Minibinder design against a type IV Mrr restriction endonuclease domain protein

The target was the restriction endonuclease type IV Mrr domain-containing protein from Prevotella, possibly a single domain of it.

Target sequence: MQIIFNSGWFEYEVAQMVSKWKYAKEIWLNTIYPYNNKYPKNEIDIIVNTGYKLIMIECKTQIYDNTDIDKFNTAVKNYGGLGSKALFITDAKMKPEAIEKCSDNHILSFSMKDFENRQSAQESLFQLLDKELFYINTK

Starting binder sequence: SFYEEVKEELENLDERFKRVPRRIFLVSLHSNLRVLKERYVKGNKKLRKKIEKLRKKIEKVRKNGLNEEKVKEVADEFREVLEEILKVYEQ

The two are predicted to dock like this:
């Protein structure tokens, strides 16, 4: 049976990038094909098991309004809890209001458009992930 | 606060069990138990042992094909751990 990818190109690009990060032990894409109704639908674009904590990633090519952040926050609360960290990644410049909303909800935000090229974005992303791997936010 | 964070975990457990695919549910609980052991119950040897036994049970359930009855047992035991933590705090 072929698995049909329902992820966007940006989600795939982010997953490939994260797969090169040395602490990404397992990566799940939101690629579950609905032939079997026994399993709940995965609501998170990319989930990374580091062996230490779970990193949950939402990928957006554009940010139309802050409701995308609200939907992600709701899913993160249901999926992850104390042993997880949420990351919102976009290929658009983030408005200060969106950055603040992520911060207020303990969601890391990252924009590919803040960097000259994909290589520098990848390097910065890995630094961000390294810093957060051992940090547990209690708020 | 720590108490409120644990209480929130307990309140969310039923919805998490319903909404989250079994493999991800187990990995999430495994990670949560690590945090609970390391940050929230440092001085309680009995509870720390219970947590580590449950973490090992989760690893076994993941290896053995995600048996639904065993996943439910894990969820029930996780609830007990959270309730025991809250009880200790209320004293």
């Amino acid at each position: 049976m072929q698995i049909i990818f329902n992820s966007g190109w940006f989600e795939y690009e982010v997953a490939q990038m994260v797969s090169k990060w040395k602490y990404a032990k397992e990566i799940w894409l939101n690629t579950i094909y609905p032939y079997n109704n026994k399993y709940p639908k995965n609501e998170i674009d990319i989930i990374v098991n580091t062996g230490y904590k779970l990193i949950m990633i939402e990928c957006k090519t554009q940010i139309y309004d802050n409701t995308d952040i609200d939907k992600f926050n709701t899913a993160v609360k249901n999926y992850g809890g104390l042993g997880s960290k949420a990351l919102f990644i976009t290929d658009a410049k983030m408005k200060p209001e969106a950055i603040e909303k992520c911060s207020d909800n303990h969601i890391l935000s990252f924009s590919m458009k803040d960097f000259e090229n994909r290589q520098s974005a990848q390097e910065s992303l890995f630094q961000l992930l390294d810093k957060e791997l051992f940090y547990i936010n209690t708020k | 606060s720590f108490y409120e964070e644990v209480k929130e975990e307990l309140e969310n457990l039923d919805e998490r069990f319903k909404r989250v695919p079994r493999r991800i549910f187990l990995v999430s609980l495994h990670s949560n138990l690590r945090v609970l052991k390391e940050r929230y119950v440092k001085g309680n040897k009995k509870l720390r042992k219970k947590i580590e036994k449950l973490r090992k049970k989760i690893e076994k359930v993941r290896k053995n094909g995600l048996n639904e009855e065993k996943v439910k047992e894990v969820a029930d035991e996780f609830r007990e751990v959270l309730e025991e933590i809250l009880k200790v705090y209320e004293q």

All structures and effects on binding below are computational predictions, not measurements.

1. The first round made E15A, S31Y and V35Q, and the variant was predicted to bind about as well as the starting design. Binder Ser31 had hydrogen-bonded to the backbone of target Tyr52 and Gly83. The larger tyrosine spread across target Asn49, Gly51 to Leu54 and Gly83, while binder Gln35 lay against target Leu82 as valine had, and binder Ala15 remained peripheral. Losses elsewhere, including the salt bridge from binder Arg62 to target Glu26, may have offset the added contact. The start remained the running best.

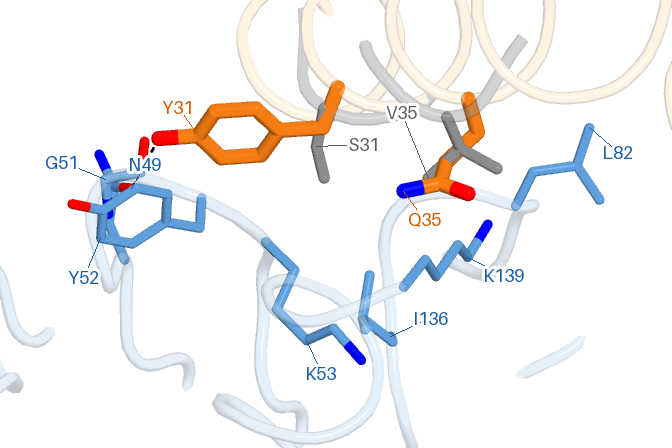
S31Y and V35Q near target Asn49, Tyr52 and Leu82, with old side chains gray, new ones orange and target residues blue. Here and below, any dashes link polar atoms that lie close in one sampled model; a bond that most other predictions lack is treated as absent in the text.

2. With E8R, E9R and R19Y, the predicted grip on the target loosened sharply, and no reliable complex emerged. In the binder's first helix, Glu8 had only grazed target Lys77, Glu9 had rested on target Gly81 and Leu82, and Arg19 had paired with target Glu43. Reversing charges near a lysine or removing the salt bridge could have hurt, but the effects could not be separated.

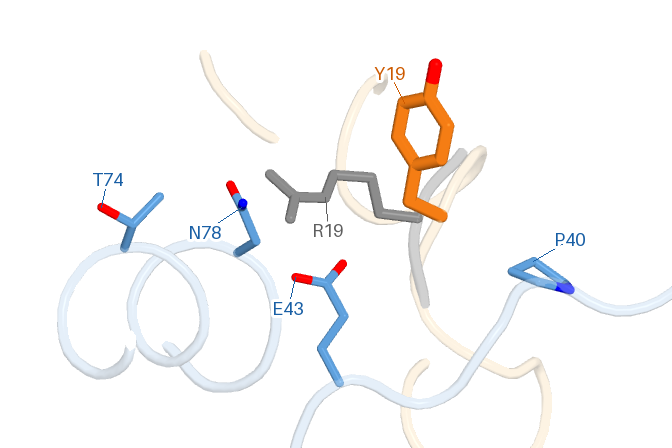
R19Y laid onto the earlier pose, near target Glu43 and Asn78.

3. The binder bearing P21V fell far below the running best in the predictions. Binder Pro21, in the loop between the first two helices, had leaned on target Asn42 and Tyr79, and the variant could not be docked with confidence. Valine is also nonpolar, so the loss may have come from removing proline's restraint on the backbone.

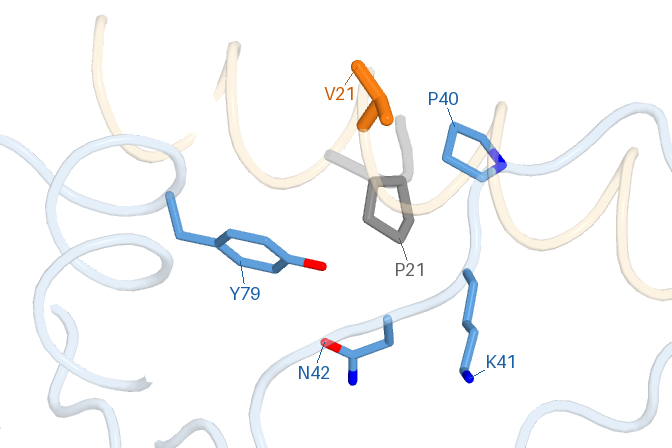
P21V laid onto the earlier pose, near target Asn42 and Tyr79.

4. The E5F, R16L and V35I variant was predicted to bind much worse, with no trustworthy placement. Binder Glu5 and Val35 had both touched target Leu82, and binder Arg16 had hydrogen-bonded to the backbone of target Lys77 and Asn78. A leucine side chain cannot make such bonds, although extra bulk around target Leu82 was another possible cause.

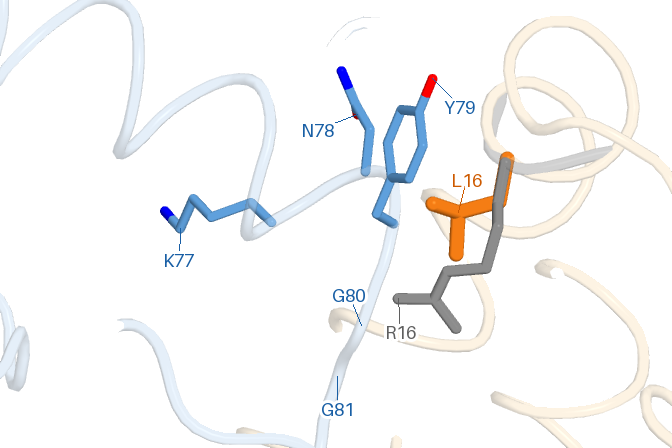
R16L laid onto the earlier pose, beside target Lys77 and Asn78.

5. With N12K, S31T and N32S, the modelled grip tightened. Binder Asn12 had hardly reached target Lys77, whereas the longer lysine bonded to its backbone. In the binder's second helix, Thr31 gave up serine's backbone bonds and sat against target Lys53 and Gly83. Binder Ser32 kept asparagine's bond to the backbone of target Leu82, but not those to Gly80 and Gly83. No edit could be credited alone, and all three were carried into the new running best.

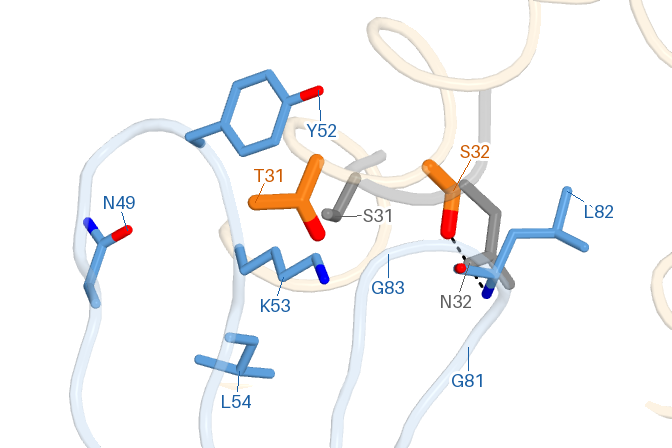
S31T and N32S beside target Lys53, Leu82 and Gly83.

6. The binder bearing V27A was computed to perform like the running best. Binder Val27 had lain on target Trp28 and Asn49, and alanine touched target Trp28 and Leu54 instead. A smaller nonpolar group apparently sufficed against these strands, but the edit was not kept.

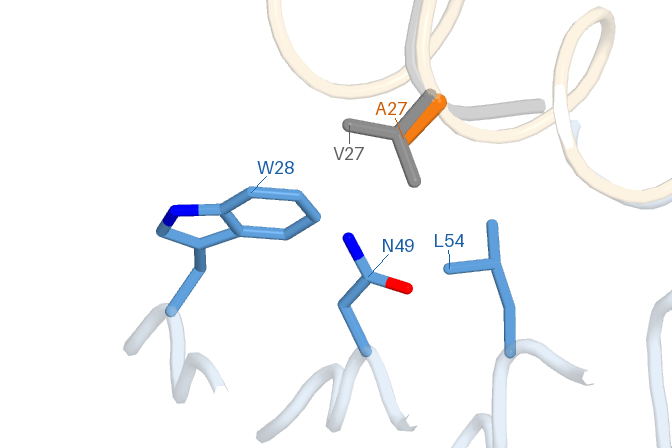
V27A facing target Trp28, Asn49 and Leu54.

7. The S28G variant was predicted to bind about the same and was set aside. Binder Ser28 had hydrogen-bonded to the backbone of target Gly80, while glycine only brushed target Leu54. The serine's bond therefore seemed to contribute little.

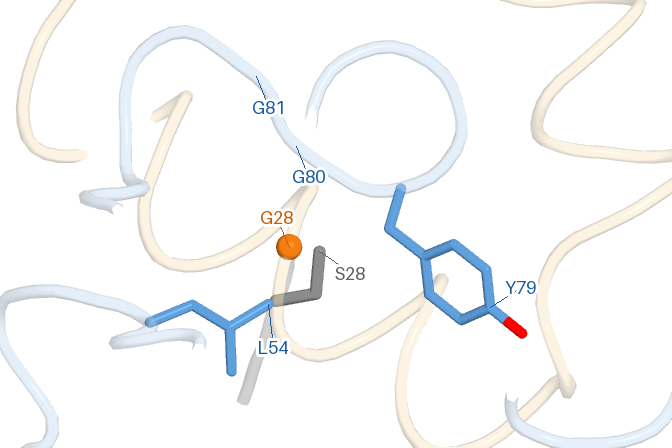
S28G near target Leu54 and Gly80.

8. With P21Y, the predicted grip loosened greatly and the binder found no dependable position. In the running best, binder Pro21 had rested on target Tyr33. Both a small branched residue and a large aromatic one had now fared badly here, suggesting that the loop relied on proline's shape.

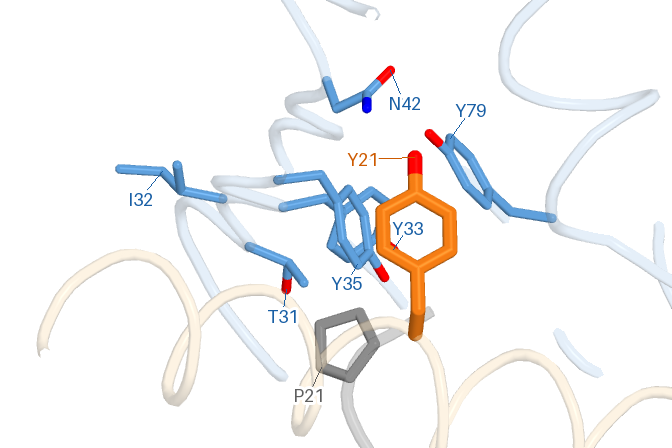
P21Y laid onto the earlier pose, near target Tyr33 and Tyr79.

9. The binder bearing L36R, E38I and R62V badly underperformed the running best in the model. Binder Arg36 still met target Leu82, but put a charge where leucine had offered a nonpolar partner. Binder Ile38 lost glutamate's faint contact with target Tyr52, and Val62 in the binder's third helix could not replace arginine's salt bridge to target Glu26. Any of these could have contributed.

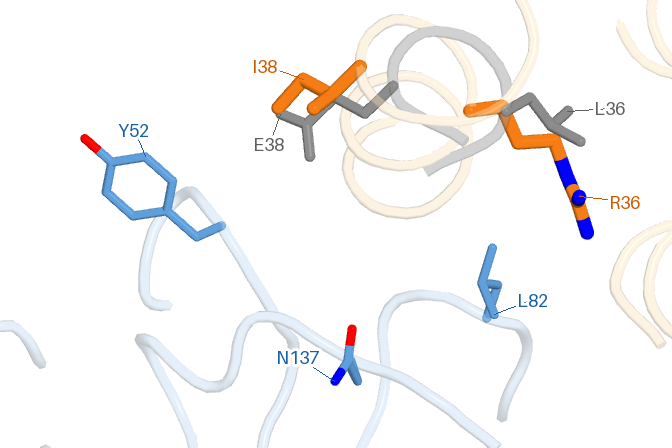
L36R and E38I near target Tyr52 and Leu82.

10. The E15V, R39E and K42P variant was predicted to bind better. Binder residue 15 went from skimming target Tyr39 to skimming target Tyr79, and binder residues 39 and 42 made no lasting contact before or after. Elsewhere, binder Arg16 and Arg19 settled against target Tyr79 and binder Tyr40 against target Leu82, although the arginine at 16 lost its bond to target Lys77. The benefit was presumably indirect, and all three edits joined the running best.

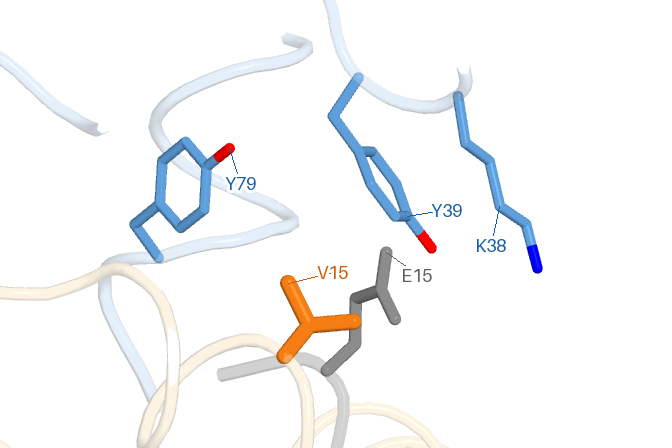
E15V near target Tyr39 and Tyr79.

11. With S32A, V35T and L36Y, the computed grip loosened considerably. Alanine lacked the hydroxyl through which binder Ser32 had bonded to the backbone of target Leu82. Binder Thr35 and Tyr36 still touched that leucine, as valine and leucine had, but binder Glu9 came away from it. The more polar, reshaped surface may have fitted this target loop poorly.

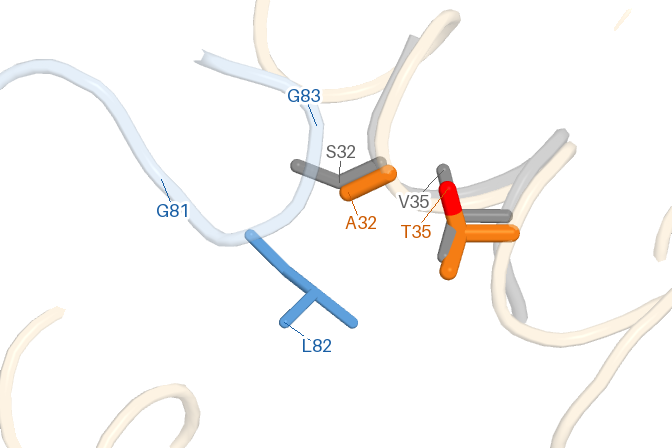
S32A and V35T beside target Gly81, Leu82 and Gly83.

12. The binder bearing K12R, R16K and E39P was predicted to underperform the running best. Binder Arg12 hydrogen-bonded to target Asn78 in place of lysine's bond to the backbone of target Lys77. Binder Lys16 reached the backbone of target Gly80 but lost arginine's contact with target Tyr79, and binder residue 39 stayed off the target. Preserving charge was evidently not enough, though proline could also have disturbed the binder's second helix.

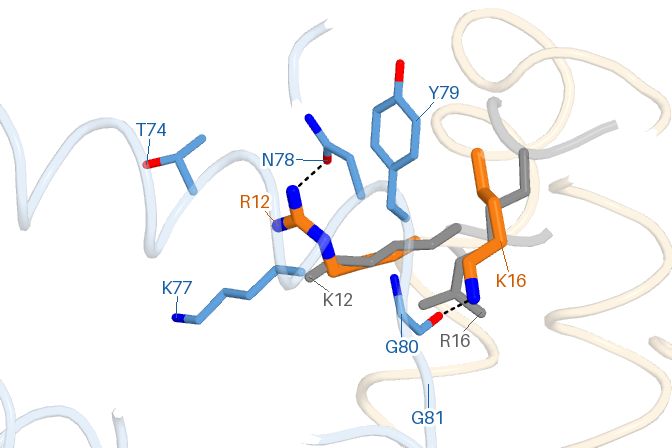
R16K and K12R near target Lys77, Asn78, Tyr79 and Gly80.

13. The E38A variant was predicted to bind worse. Binder Glu38 had only just reached target Tyr52, and alanine made no stable contact. Binder Arg34 also switched its backbone bond from target Tyr52 to Gly51, so the glutamate may have helped to position that arginine, one helical turn away.

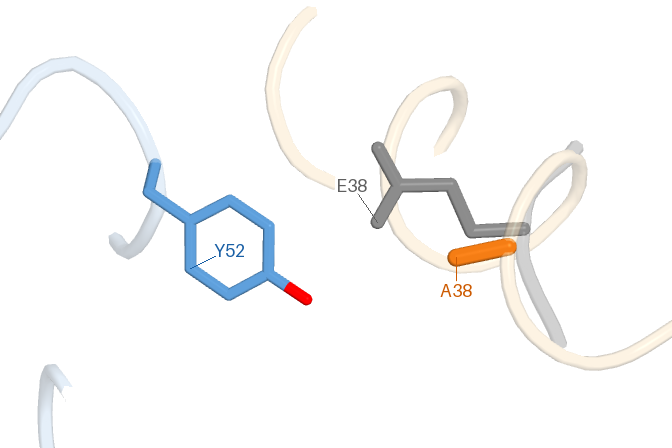
E38A near target Tyr52.

14. With E39Y, the modelled grip loosened a great deal. Binder Glu39 had been clear of the target, whereas tyrosine lay against target Ile136 and the binder shifted. Binder Arg16 and Arg19 left target Tyr79, and binder Ile24 moved from target Trp28 to that tyrosine. The new contact seemed to come at the expense of better ones.

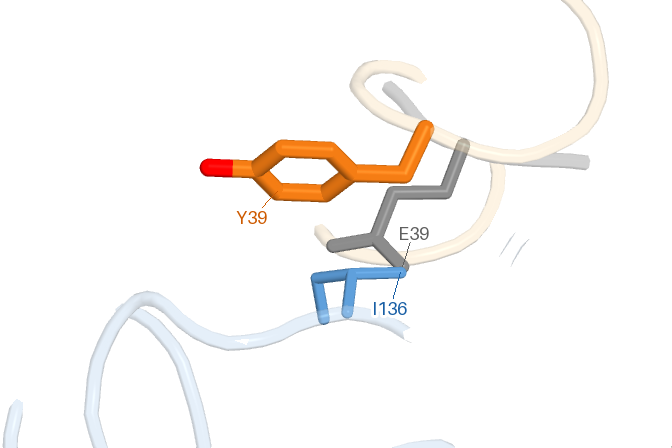
E39Y near target Ile136, with the old binder laid onto the new pose.

15. The binder bearing S28V outperformed the running best in the predictions and replaced it. Binder Val28 traded serine's bond to the backbone of target Gly80 for nonpolar contact with target Leu54. Binder Val27 also reached that leucine, and binder Arg16 regained its bond to target Lys77. Since glycine had changed little in round 7, the gain probably came from added packing rather than removal of the hydroxyl.

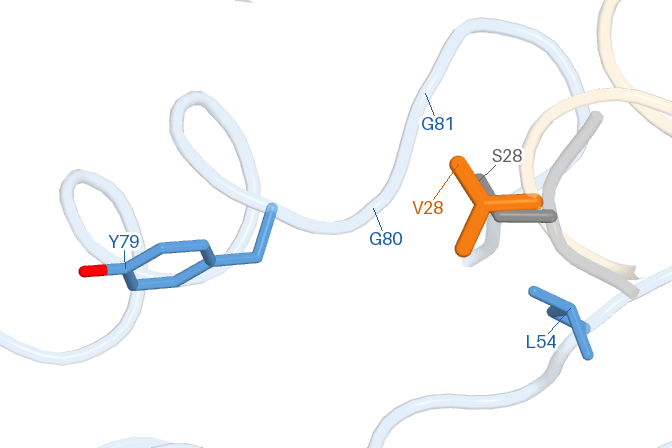
S28V near target Leu54 and Gly80.

16. The F2M, R23K and Y89L variant was predicted to bind about the same and was not kept. Binder Lys23 lay more fully on target Trp28 than arginine had, to no evident benefit. Binder residues 2 and 89 stayed outside the interface.

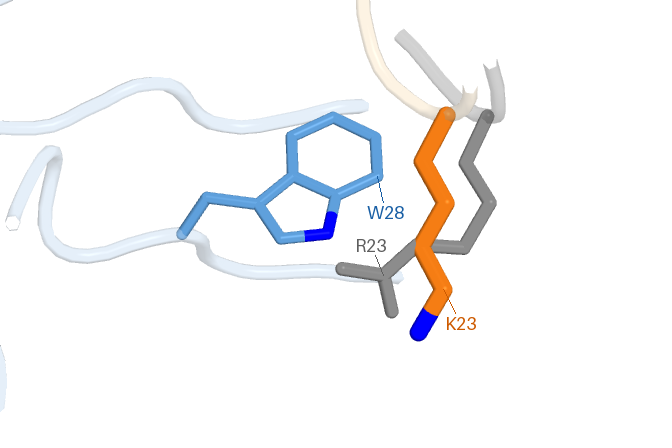
R23K beside target Trp28.

17. With V20S, H30Y and R34N, the predicted grip loosened drastically, leaving no credible complex. Binder Val20 had nestled against target Ile32 and Tyr79, binder Arg34 had lain along target Tyr52 and bonded to its backbone and side chain, and binder His30 had made no lasting contact. Serine's polarity and asparagine's shorter reach were both plausible causes.

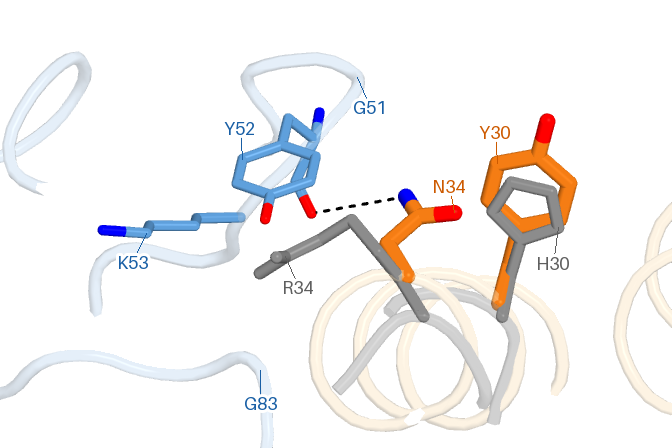
R34N and H30Y near target Gly51, Tyr52 and Lys53.

18. The binder bearing V27I, T31S and E38R was computed to perform far below the running best. Binder Ile27 kept valine's contacts with target Asn49 and Leu54 but lost target Trp28. Binder Ser31 left target Lys53, where threonine had rested, for the backbone of target Gly83. Binder Arg38 no longer grazed target Tyr52, and binder Arg34 lost its bond to that tyrosine's side chain. This echoed round 13, though the edits were not tested separately.

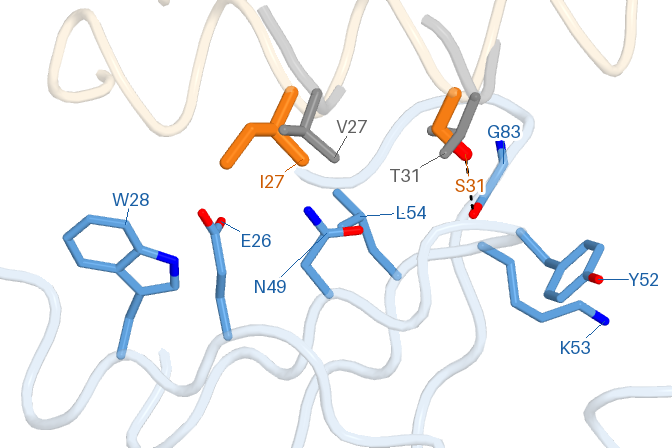
T31S and V27I near target Trp28, Lys53, Leu54 and Gly83.

The best design overall came from round 15 and carried N12K, E15V, S28V, S31T, N32S, R39E and K42P. It was predicted to bind far better than the start, with a confidently modelled interface.

Final binder sequence: SFYEEVKEELEKLDVRFKRVPRRIFLVVLHTSLRVLKEEYVPGNKKLRKKIEKLRKKIEKVRKNGLNEEKVKEVADEFREVLEEILKVYEQ

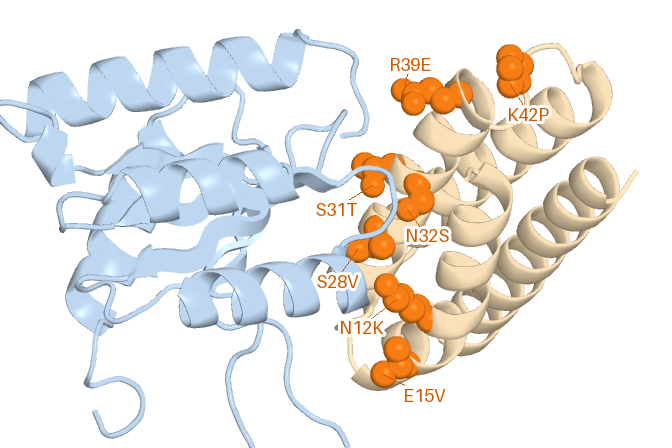
The final complex, with the target pale blue, the binder pale orange and side chains that differ from the start as orange spheres.

The predictions favored nonpolar binder residues against the target's strands: Ile24 on target Trp28 and Ile47, valine or alanine at binder position 27, and, most clearly, Val28 on target Leu54. Around target Leu82, they favored binder Val35, Leu36 and Tyr40, with a backbone hydrogen bond from binder Ser32 and binder Thr31 nearby on target Lys53. Long basic side chains suited the target helix from Lys77 to Tyr79, which was met by binder Lys12, Arg16 and Arg19, with binder Val20 alongside. Binder Arg34 held target Tyr52, and binder Arg62 paired with target Glu26. Many of these preferences rested on grouped edits and remained tentative.

Single edits argued against replacing binder Pro21, trimming binder Glu38 to alanine or placing tyrosine at binder position 39. Overall, the predictions favored modest side chains that improved the existing fit over bulky ones that reached for new contacts.